A binder for this site on a gammaproteobacterial histidine kinase faces a mixed chemical problem: it must cover the hydrophobic side chains of neighbouring helices while accommodating the charged and polar groups among them.

Target sequence: MTNENPIPQLYSELEVCAHDLSTLAARCNLLTEILVDCDSLPQTQPVCRCLAAYLNAFSAELAKSMTDFRVLDENEIPPSHKQEWLLDSTEAQCNYCRALNHVLLVSHFDREMLPHLTGLLHDIAHTMLADMTVVRIH

Starting minibinder, 71 residues: MSERRREEFEELAERVYRYAKENGMPDIKRLIKRFLDEFMEEGIFDDLSDDEAIELLNFLIDYFERKMEEQ

A model of the two together, with the target as the first chain:
């Protein structure tokens, strides 16, 4: 763990928007909600570019949580197995979203497939958000 | 992101919000999509880095959420 002295003005803007896992998941979900309303692949491109950046931020924050989870002292009580399973599942969901988003950014496909790709991406992002909301209680 | 570019984003976001308000009740998803559609048509968005895209989208979400809460 490192203590950093962030760049004030940029850090404060990023702090508002990249603050924790549940906030990042909510932003990912919001972007996928916008994606499902896109009628063409070009319309998705700026949204997908922003989503990729948010998925990277979510992945990095998730990795920090999982690293802290795995670097417990022998005398510490480990987190519940439920929390461990949820974090592992969420990591996979994030990587699935990153893969689908990458397909949207770099691939050619029939226009008829677009709503299926964006719909699946949205369904996974929504699950990620729901899972992040559950973690704080149960 | 430069102060000049931030001012340009604020001006566009204000126009998008004003248009949406005049033509019906604004919805944050439609506001963001409308901004991005206009921004893409102007070609400016194609050159943004990932960090700039994050900063822009974070700005838009905060801007439109704040505007909608003021109503």
């Amino acid at each position: 763990m490192t203590n950093e002295n962030p760049i004030p003005q940029l850090y404060s803007e990023l702090e508002v928007c990249a603050h924790d896992l549940s906030t990042l998941a909510a932003r990912c979900n919001l972007l996928t909600e916008i994606l499902v309303d896109c009628d063409s692949l070009p319309q998705t491109q700026p949204v997908c570019r922003c989503l990729a950046a948010y998925l990277n931020a979510f992945s990095a924050e998730l990795a920090k949580s999982m690293t802290d989870f795995r670097v417990l002292d022998e005398n510490e009580i480990p987190p519940s197995h439920k929390q461990e399973w949820l974090l592992d599942s969420t990591e996979a969901q994030c990587n699935y979203c990153r893969a689908l988003n990458h397909v949207l950014l770099v691939s050619h496909f029939d226009r008829e497939m677009l709503p299926h790709l964006t719909g699946l991406l949205h369904d996974i992002a929504h699950t990620m958000l729901a899972d992040m909301t559950v973690v704080r209680i149960h | 992101m430069s102060e000049r570019r931030r001012e340009e984003f604020e001006e566009l976001a204000e126009r998008v919000y004003r248009y949406a308000k005049e033509n019906g009740m604004p919805d944050i998803k439609r506001l963001i999509k409308r901004f991005l559609d206009e921004f893409m048509e102007e070609g400016i968005f194609d050159d943004l880095s990932d960090d700039e895209a994050i900063e822009l989208l974070n700005f838009l979400i905060d801007y439109f959420e704040r505007k909608m809460e003021e109503q």

Every structure and binding effect described here is computed, and none has been measured. Each step makes one swap in the parent, the best design so far. Target residues are identified as such; all others belong to the binder.

Problem 1. Is Met40→Asp, in helix 2, predicted to give stronger binding than the starting design has?

Solution. Yes, much stronger in the model. Methionine lies against target Pro42 and Pro46, whereas aspartate hydrogen-bonds to Ser40 in the target's loop. The binder shifts, bringing Ile28 onto target Leu30, and Lys33 and Leu36 onto target Gln43. A small polar residue probably suits this loop and permits the new seating. The swap is carried forward.

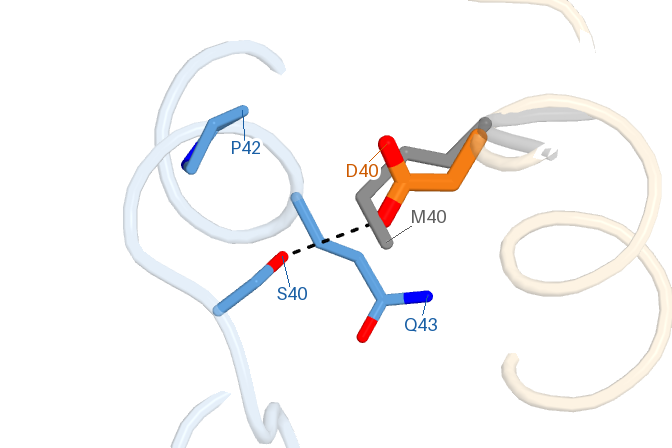
Met40→Asp, with the old side chain gray, the new one orange, and target Ser40, Pro42 and Gln43 blue. Each close-up shows one of several predicted models, with close polar atoms joined by dashes; the description keeps to bonds found in a majority of the models.

Problem 2. Is predicted binding preserved with Asn58→Asp, in helix 3?

Solution. No, it is reduced, and the parent stays. Both residues hydrogen-bond to target Tyr54, but only asparagine also packs against it. Ile54 loses touch with target Cys50 too. A neutral amide may sit beside the aromatic ring more easily than a strongly hydrated carboxylate.

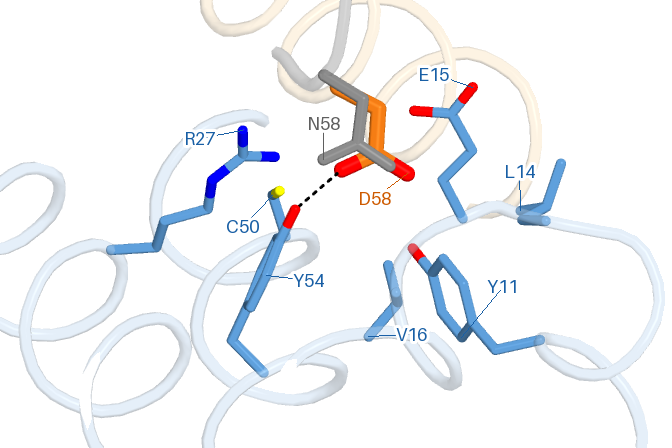
Asn58→Asp near target Glu15, Cys50 and Tyr54.

Problem 3. Categorise the loop swap Leu48→Met by its predicted effect: affinity-enhancing, affinity-reducing or affinity-neutral.

Solution. Affinity-enhancing, as modelled. Leucine only grazes target Arg49, while methionine's backbone hydrogen-bonds to it, and Phe45 gains contact with target Pro42. Since either residue has the same backbone, the flexible side chain may help indirectly by letting the loop settle. This variant becomes the parent.

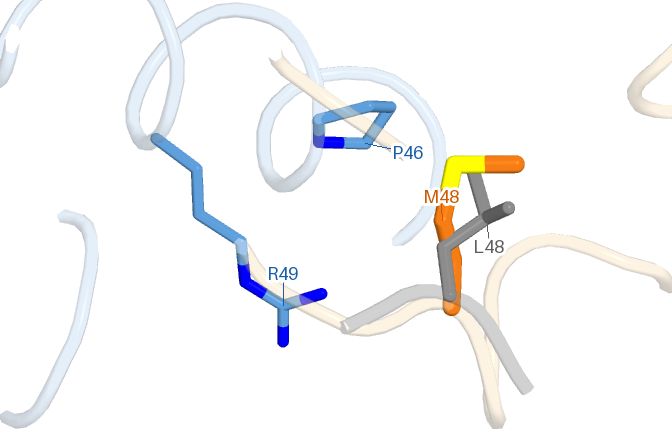
Leu48→Met beside target Pro46 and Arg49.

Problem 4. With Met48 in place, is Asn58→Asp predicted to improve on the parent?

Solution. No, it is again a setback and is dropped. The hydrogen bond to target Tyr54 survives without the packing, and contacts with target Cys38, Pro42 and Ser12 disappear elsewhere. The same result in two backgrounds strengthens the case for the amide.

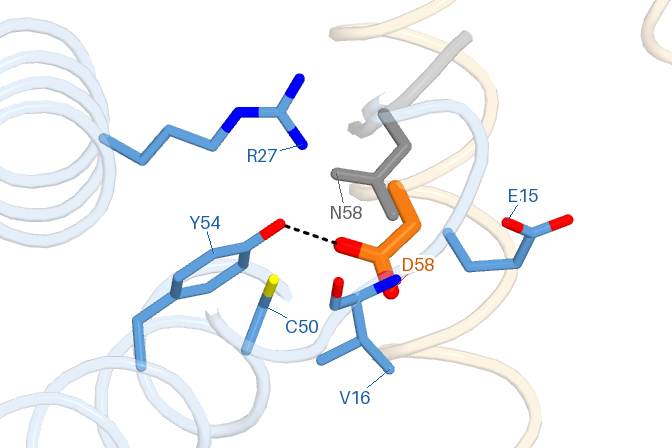
Asn58→Asp with target Glu15, Arg27 and Tyr54.

Problem 5. Does Ile61→Val, in helix 3, bring stronger predicted binding than the parent's?

Solution. No, predicted binding weakens, so isoleucine stays. It spans target Arg27 and Leu30, but valine, one carbon smaller, reaches only the arginine. The missing hydrophobic contact is the likely cost.

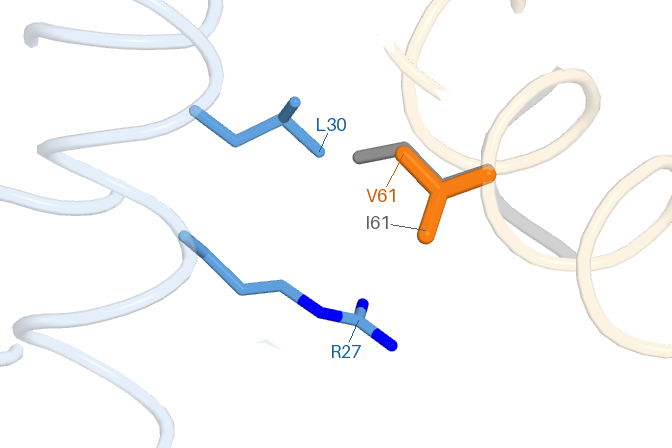
Ile61→Val against target Arg27 and Leu30.

Problem 6. Does the Met68→Leu variant retain its modelled binding?

Solution. Yes, it is essentially preserved. Neither residue, near the end of helix 3, makes a lasting contact with the target, which probably explains the indifference. The parent keeps methionine.

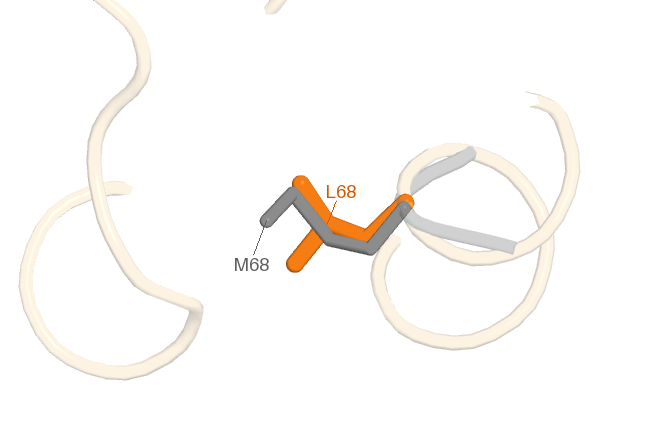
Met68→Leu, with no target residue close enough to draw.

Problem 7. Is Ala53→Arg, in helix 3, expected to enhance affinity, reduce it or leave it alone?

Solution. It sharply reduces predicted affinity and is discarded. Alanine nestles against target Pro46 and Arg49. Arginine touches target Arg49 and Ala53, but brings two positive charges close together. The binder moves: Lys29 gains a salt bridge to target Glu33, while Ile28 and Leu36 leave target Leu30 and Gln43. Both bulk and repulsion may contribute.

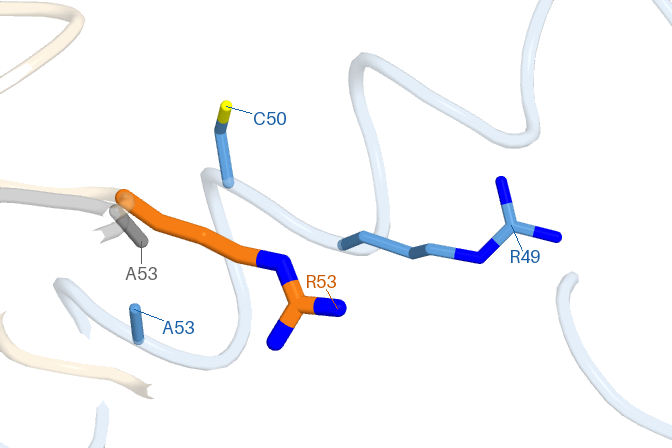
Binder Ala53→Arg facing target Arg49, Cys50 and Ala53.

Problem 8. Would you expect the loop swap Phe45→Leu to improve on the parent?

Solution. No, the two are predicted to be roughly equal, and phenylalanine remains. Leucine still meets target Gln43 and Pro46, though the contact with target Pro42 and Met48's backbone hydrogen bond are lost. A smaller hydrophobe seems sufficient, and neither contact gained in step 3 appears essential.

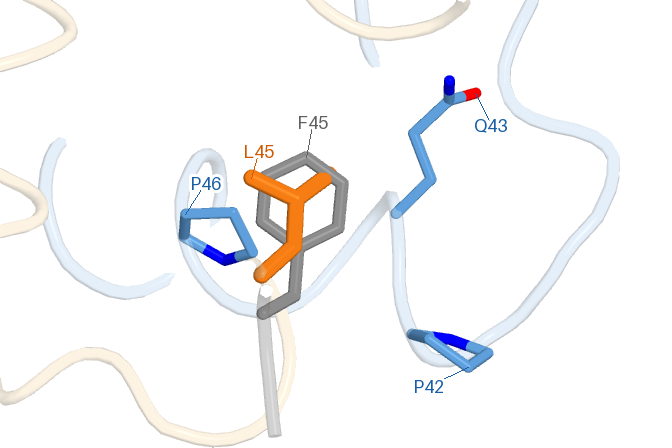
Phe45→Leu beside target Pro42, Gln43 and Pro46.

Problem 9. Does Asp62→Ser, in helix 3, strengthen computed binding?

Solution. No, computed binding weakens, and the swap is set aside. A salt bridge to target Arg27 gives way to a hydrogen bond with target Glu15. The neutral hydroxyl apparently cannot make up for the lost charge pair.

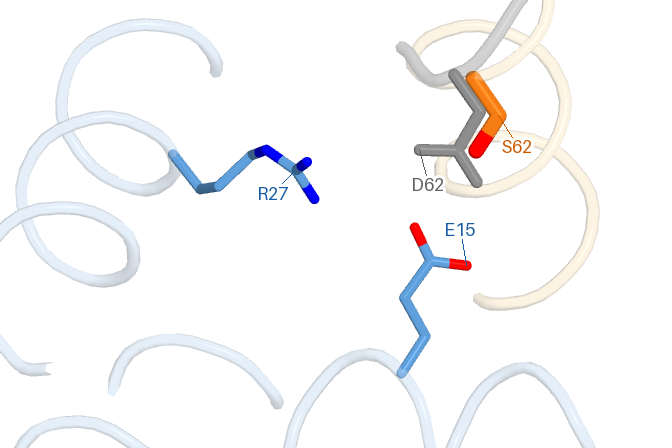
Asp62→Ser near target Glu15 and Arg27.

Problem 10. Is predicted binding maintained after Leu36→Tyr, in helix 2?

Solution. No, it falls, so leucine is retained. Leucine rests on target Gln43, whereas tyrosine reaches target Leu31, Pro46, Val47 and Cys50. The binder shifts, and although Lys29 gains a salt bridge to target Glu33, Lys33 loses its packing on target Gln43 and binder Asp37 its hydrogen bond there. The ring's new contacts seem not to repay that disruption.

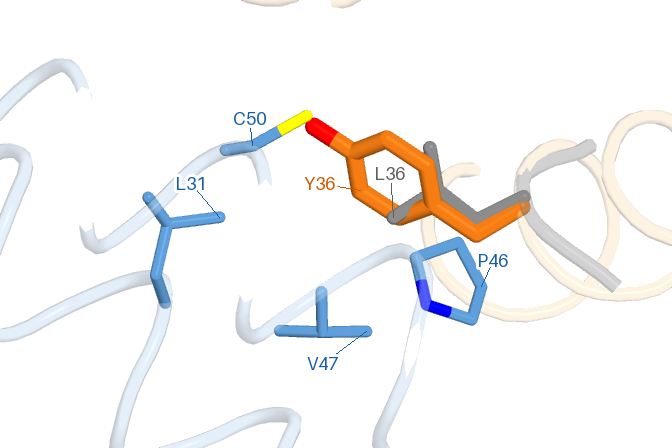
Leu36→Tyr among target Leu31, Pro46, Val47 and Cys50.

Problem 11. Classify the predicted effect of Asp40→Ile on affinity: enhancing, reducing or neutral.

Solution. Strongly reducing in the model, so aspartate stays. In this parent it only brushes target Ser40 and Gln43. Isoleucine packs against that glutamine, but Leu36 and Phe45 lose it, and Phe45 also leaves target Pro42. As with the original methionine, a hydrophobic residue here may hinder the fit of its neighbours.

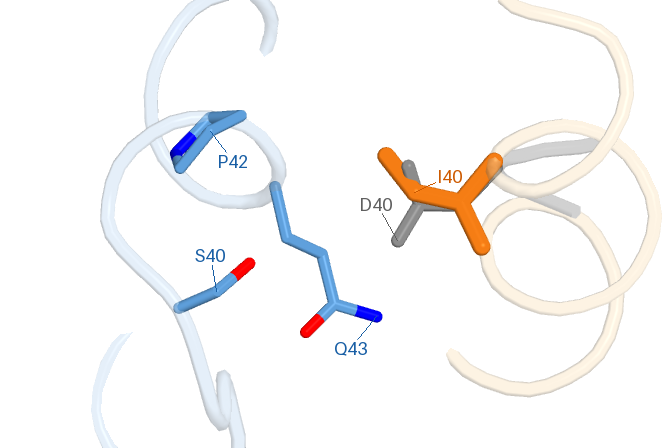
Asp40→Ile beside target Ser40, Pro42 and Gln43.

Problem 12. Is the Asp62→Glu variant a predicted improvement on the parent?

Solution. No, it is about equal and is not adopted. Glutamate keeps the salt bridge to target Arg27 while approaching the like-charged target Glu15. Taken with the serine result, this suggests that charge matters more here than length.

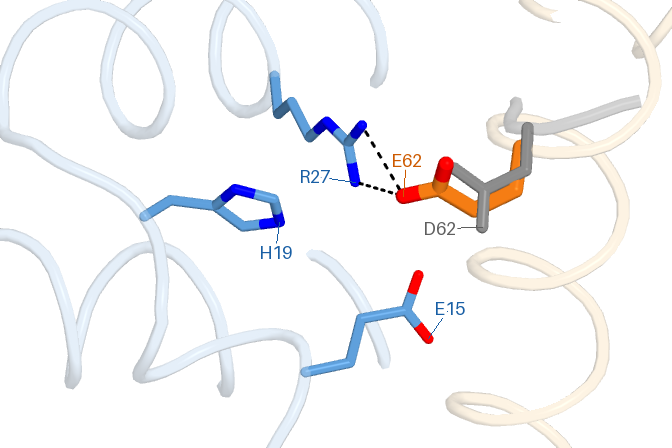
Asp62→Glu with target Glu15, His19 and Arg27.

Problem 13. Does Ile61→Gln produce stronger binding in the model?

Solution. No, modelled binding weakens greatly, and the parent stands. Glutamine hydrogen-bonds to target Arg27 but gives up isoleucine's packing on that residue and target Leu30, and the binder changes position. As valine also suggests, this spot seems to need ample nonpolar surface.

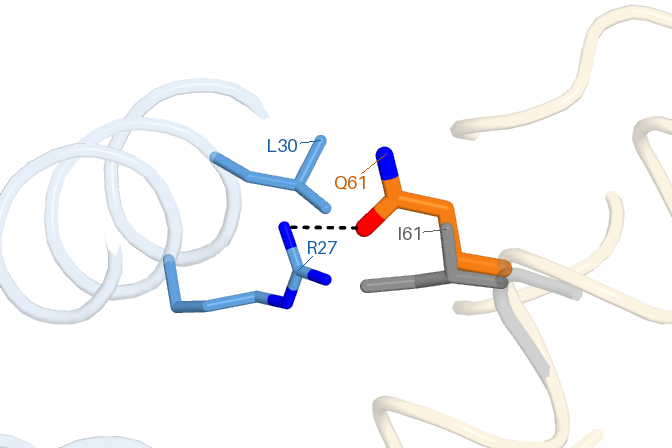
Ile61→Gln next to target Arg27 and Leu30.

Problem 14. Is predicted binding preserved with Ile28→Glu, in helix 2?

Solution. Yes, it is essentially unchanged, and the parent keeps isoleucine. Both side chains lie against target Leu30. Glutamate's methylene groups may supply the contact while its charge stays in water.

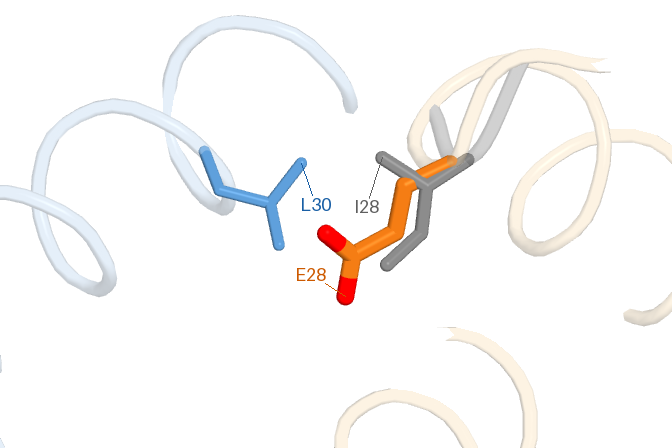
Ile28→Glu against target Leu30.

Problem 15. Categorise Lys33→Gly, in helix 2: does predicted affinity rise, fall or hold?

Solution. It falls steeply, and the swap is rejected. Lysine runs along target Asp37, Cys38 and Gln43, hydrogen-bonding to the aspartate's backbone and to the glutamine. Glycine scarcely reaches target Gln43. Losing these contacts probably explains the drop, and glycine may also loosen the helix.

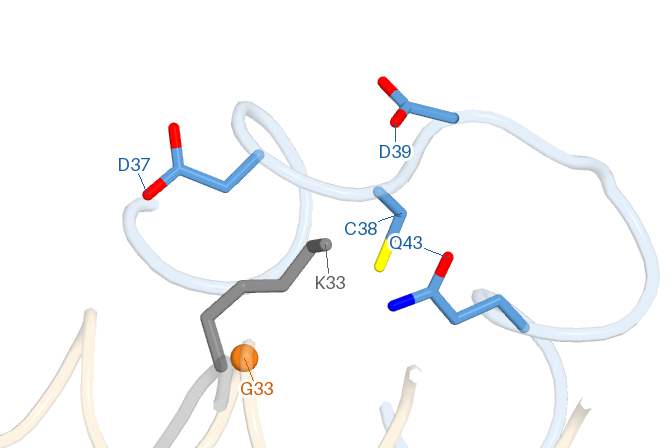
Lys33→Gly near target Asp37, Cys38 and Gln43.

Problem 16. Would Lys33→Arg be predicted to improve on the parent?

Solution. No, it does worse, so lysine stays. Arginine keeps both hydrogen bonds, but its packing moves from target Cys38 and Gln43 to target Ile34. Asp40 also replaces Leu36 against that glutamine. With charge conserved, lysine's slimmer shape is the likely advantage.

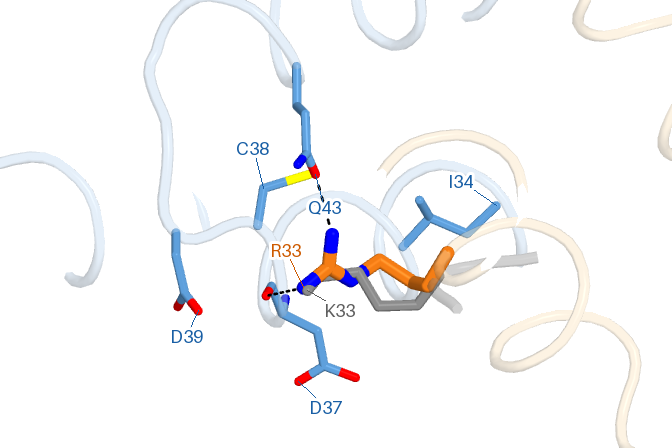
Lys33→Arg with target Ile34, Asp37, Cys38 and Gln43.

Problem 17. Does Asp40→Asn bring about stronger predicted binding?

Solution. No; it matches the parent, which is kept. Aspartate's glancing contacts with target Ser40 and Gln43 give way to no persistent contact at all. Small size and polarity, more than charge or a particular hydrogen bond, appear to count here.

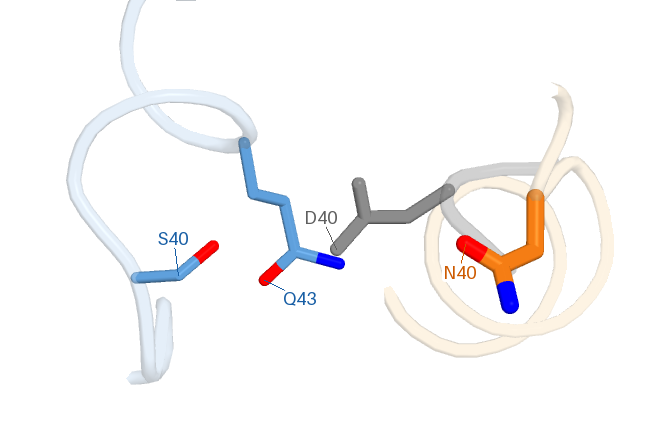
Asp40→Asn near target Ser40 and Gln43.

The best design overall is Met40→Asp + Leu48→Met, with a confidently modelled interface and far better predicted binding than the start.

Final sequence: MSERRREEFEELAERVYRYAKENGMPDIKRLIKRFLDEFDEEGIFDDMSDDEAIELLNFLIDYFERKMEEQ

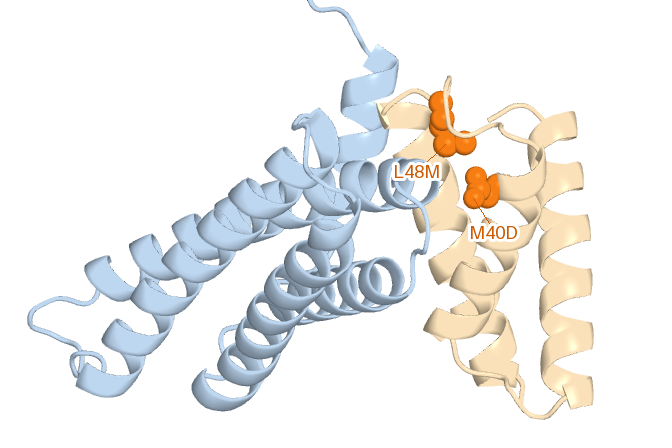
The final complex, with the target pale blue, the binder pale orange and the Met40→Asp + Leu48→Met side chains as orange spheres.

The predictions favor a hydrophobic centre with well-matched polar edges. Position 61 prefers isoleucine's reach across target Arg27 and Leu30. Ile32, Ile54 and Leu57 add packing, though no swap tests them. Around these, the favored choices are lysine at 33 against the target loop and Gln43, asparagine at 58 beside target Tyr54, and either acid at 62 opposite target Arg27. Position 40 does best small and polar, 48 with methionine, and 53 with alanine, while 28, 45 and 68 tolerate the swaps tried.

The predictions disfavor a hydrophobe at 40, a shorter or polar residue at 61, glycine or arginine at 33, tyrosine at 36, aspartate at 58, loss of the charge at 62, and a bulky cation at 53 beside target Arg49.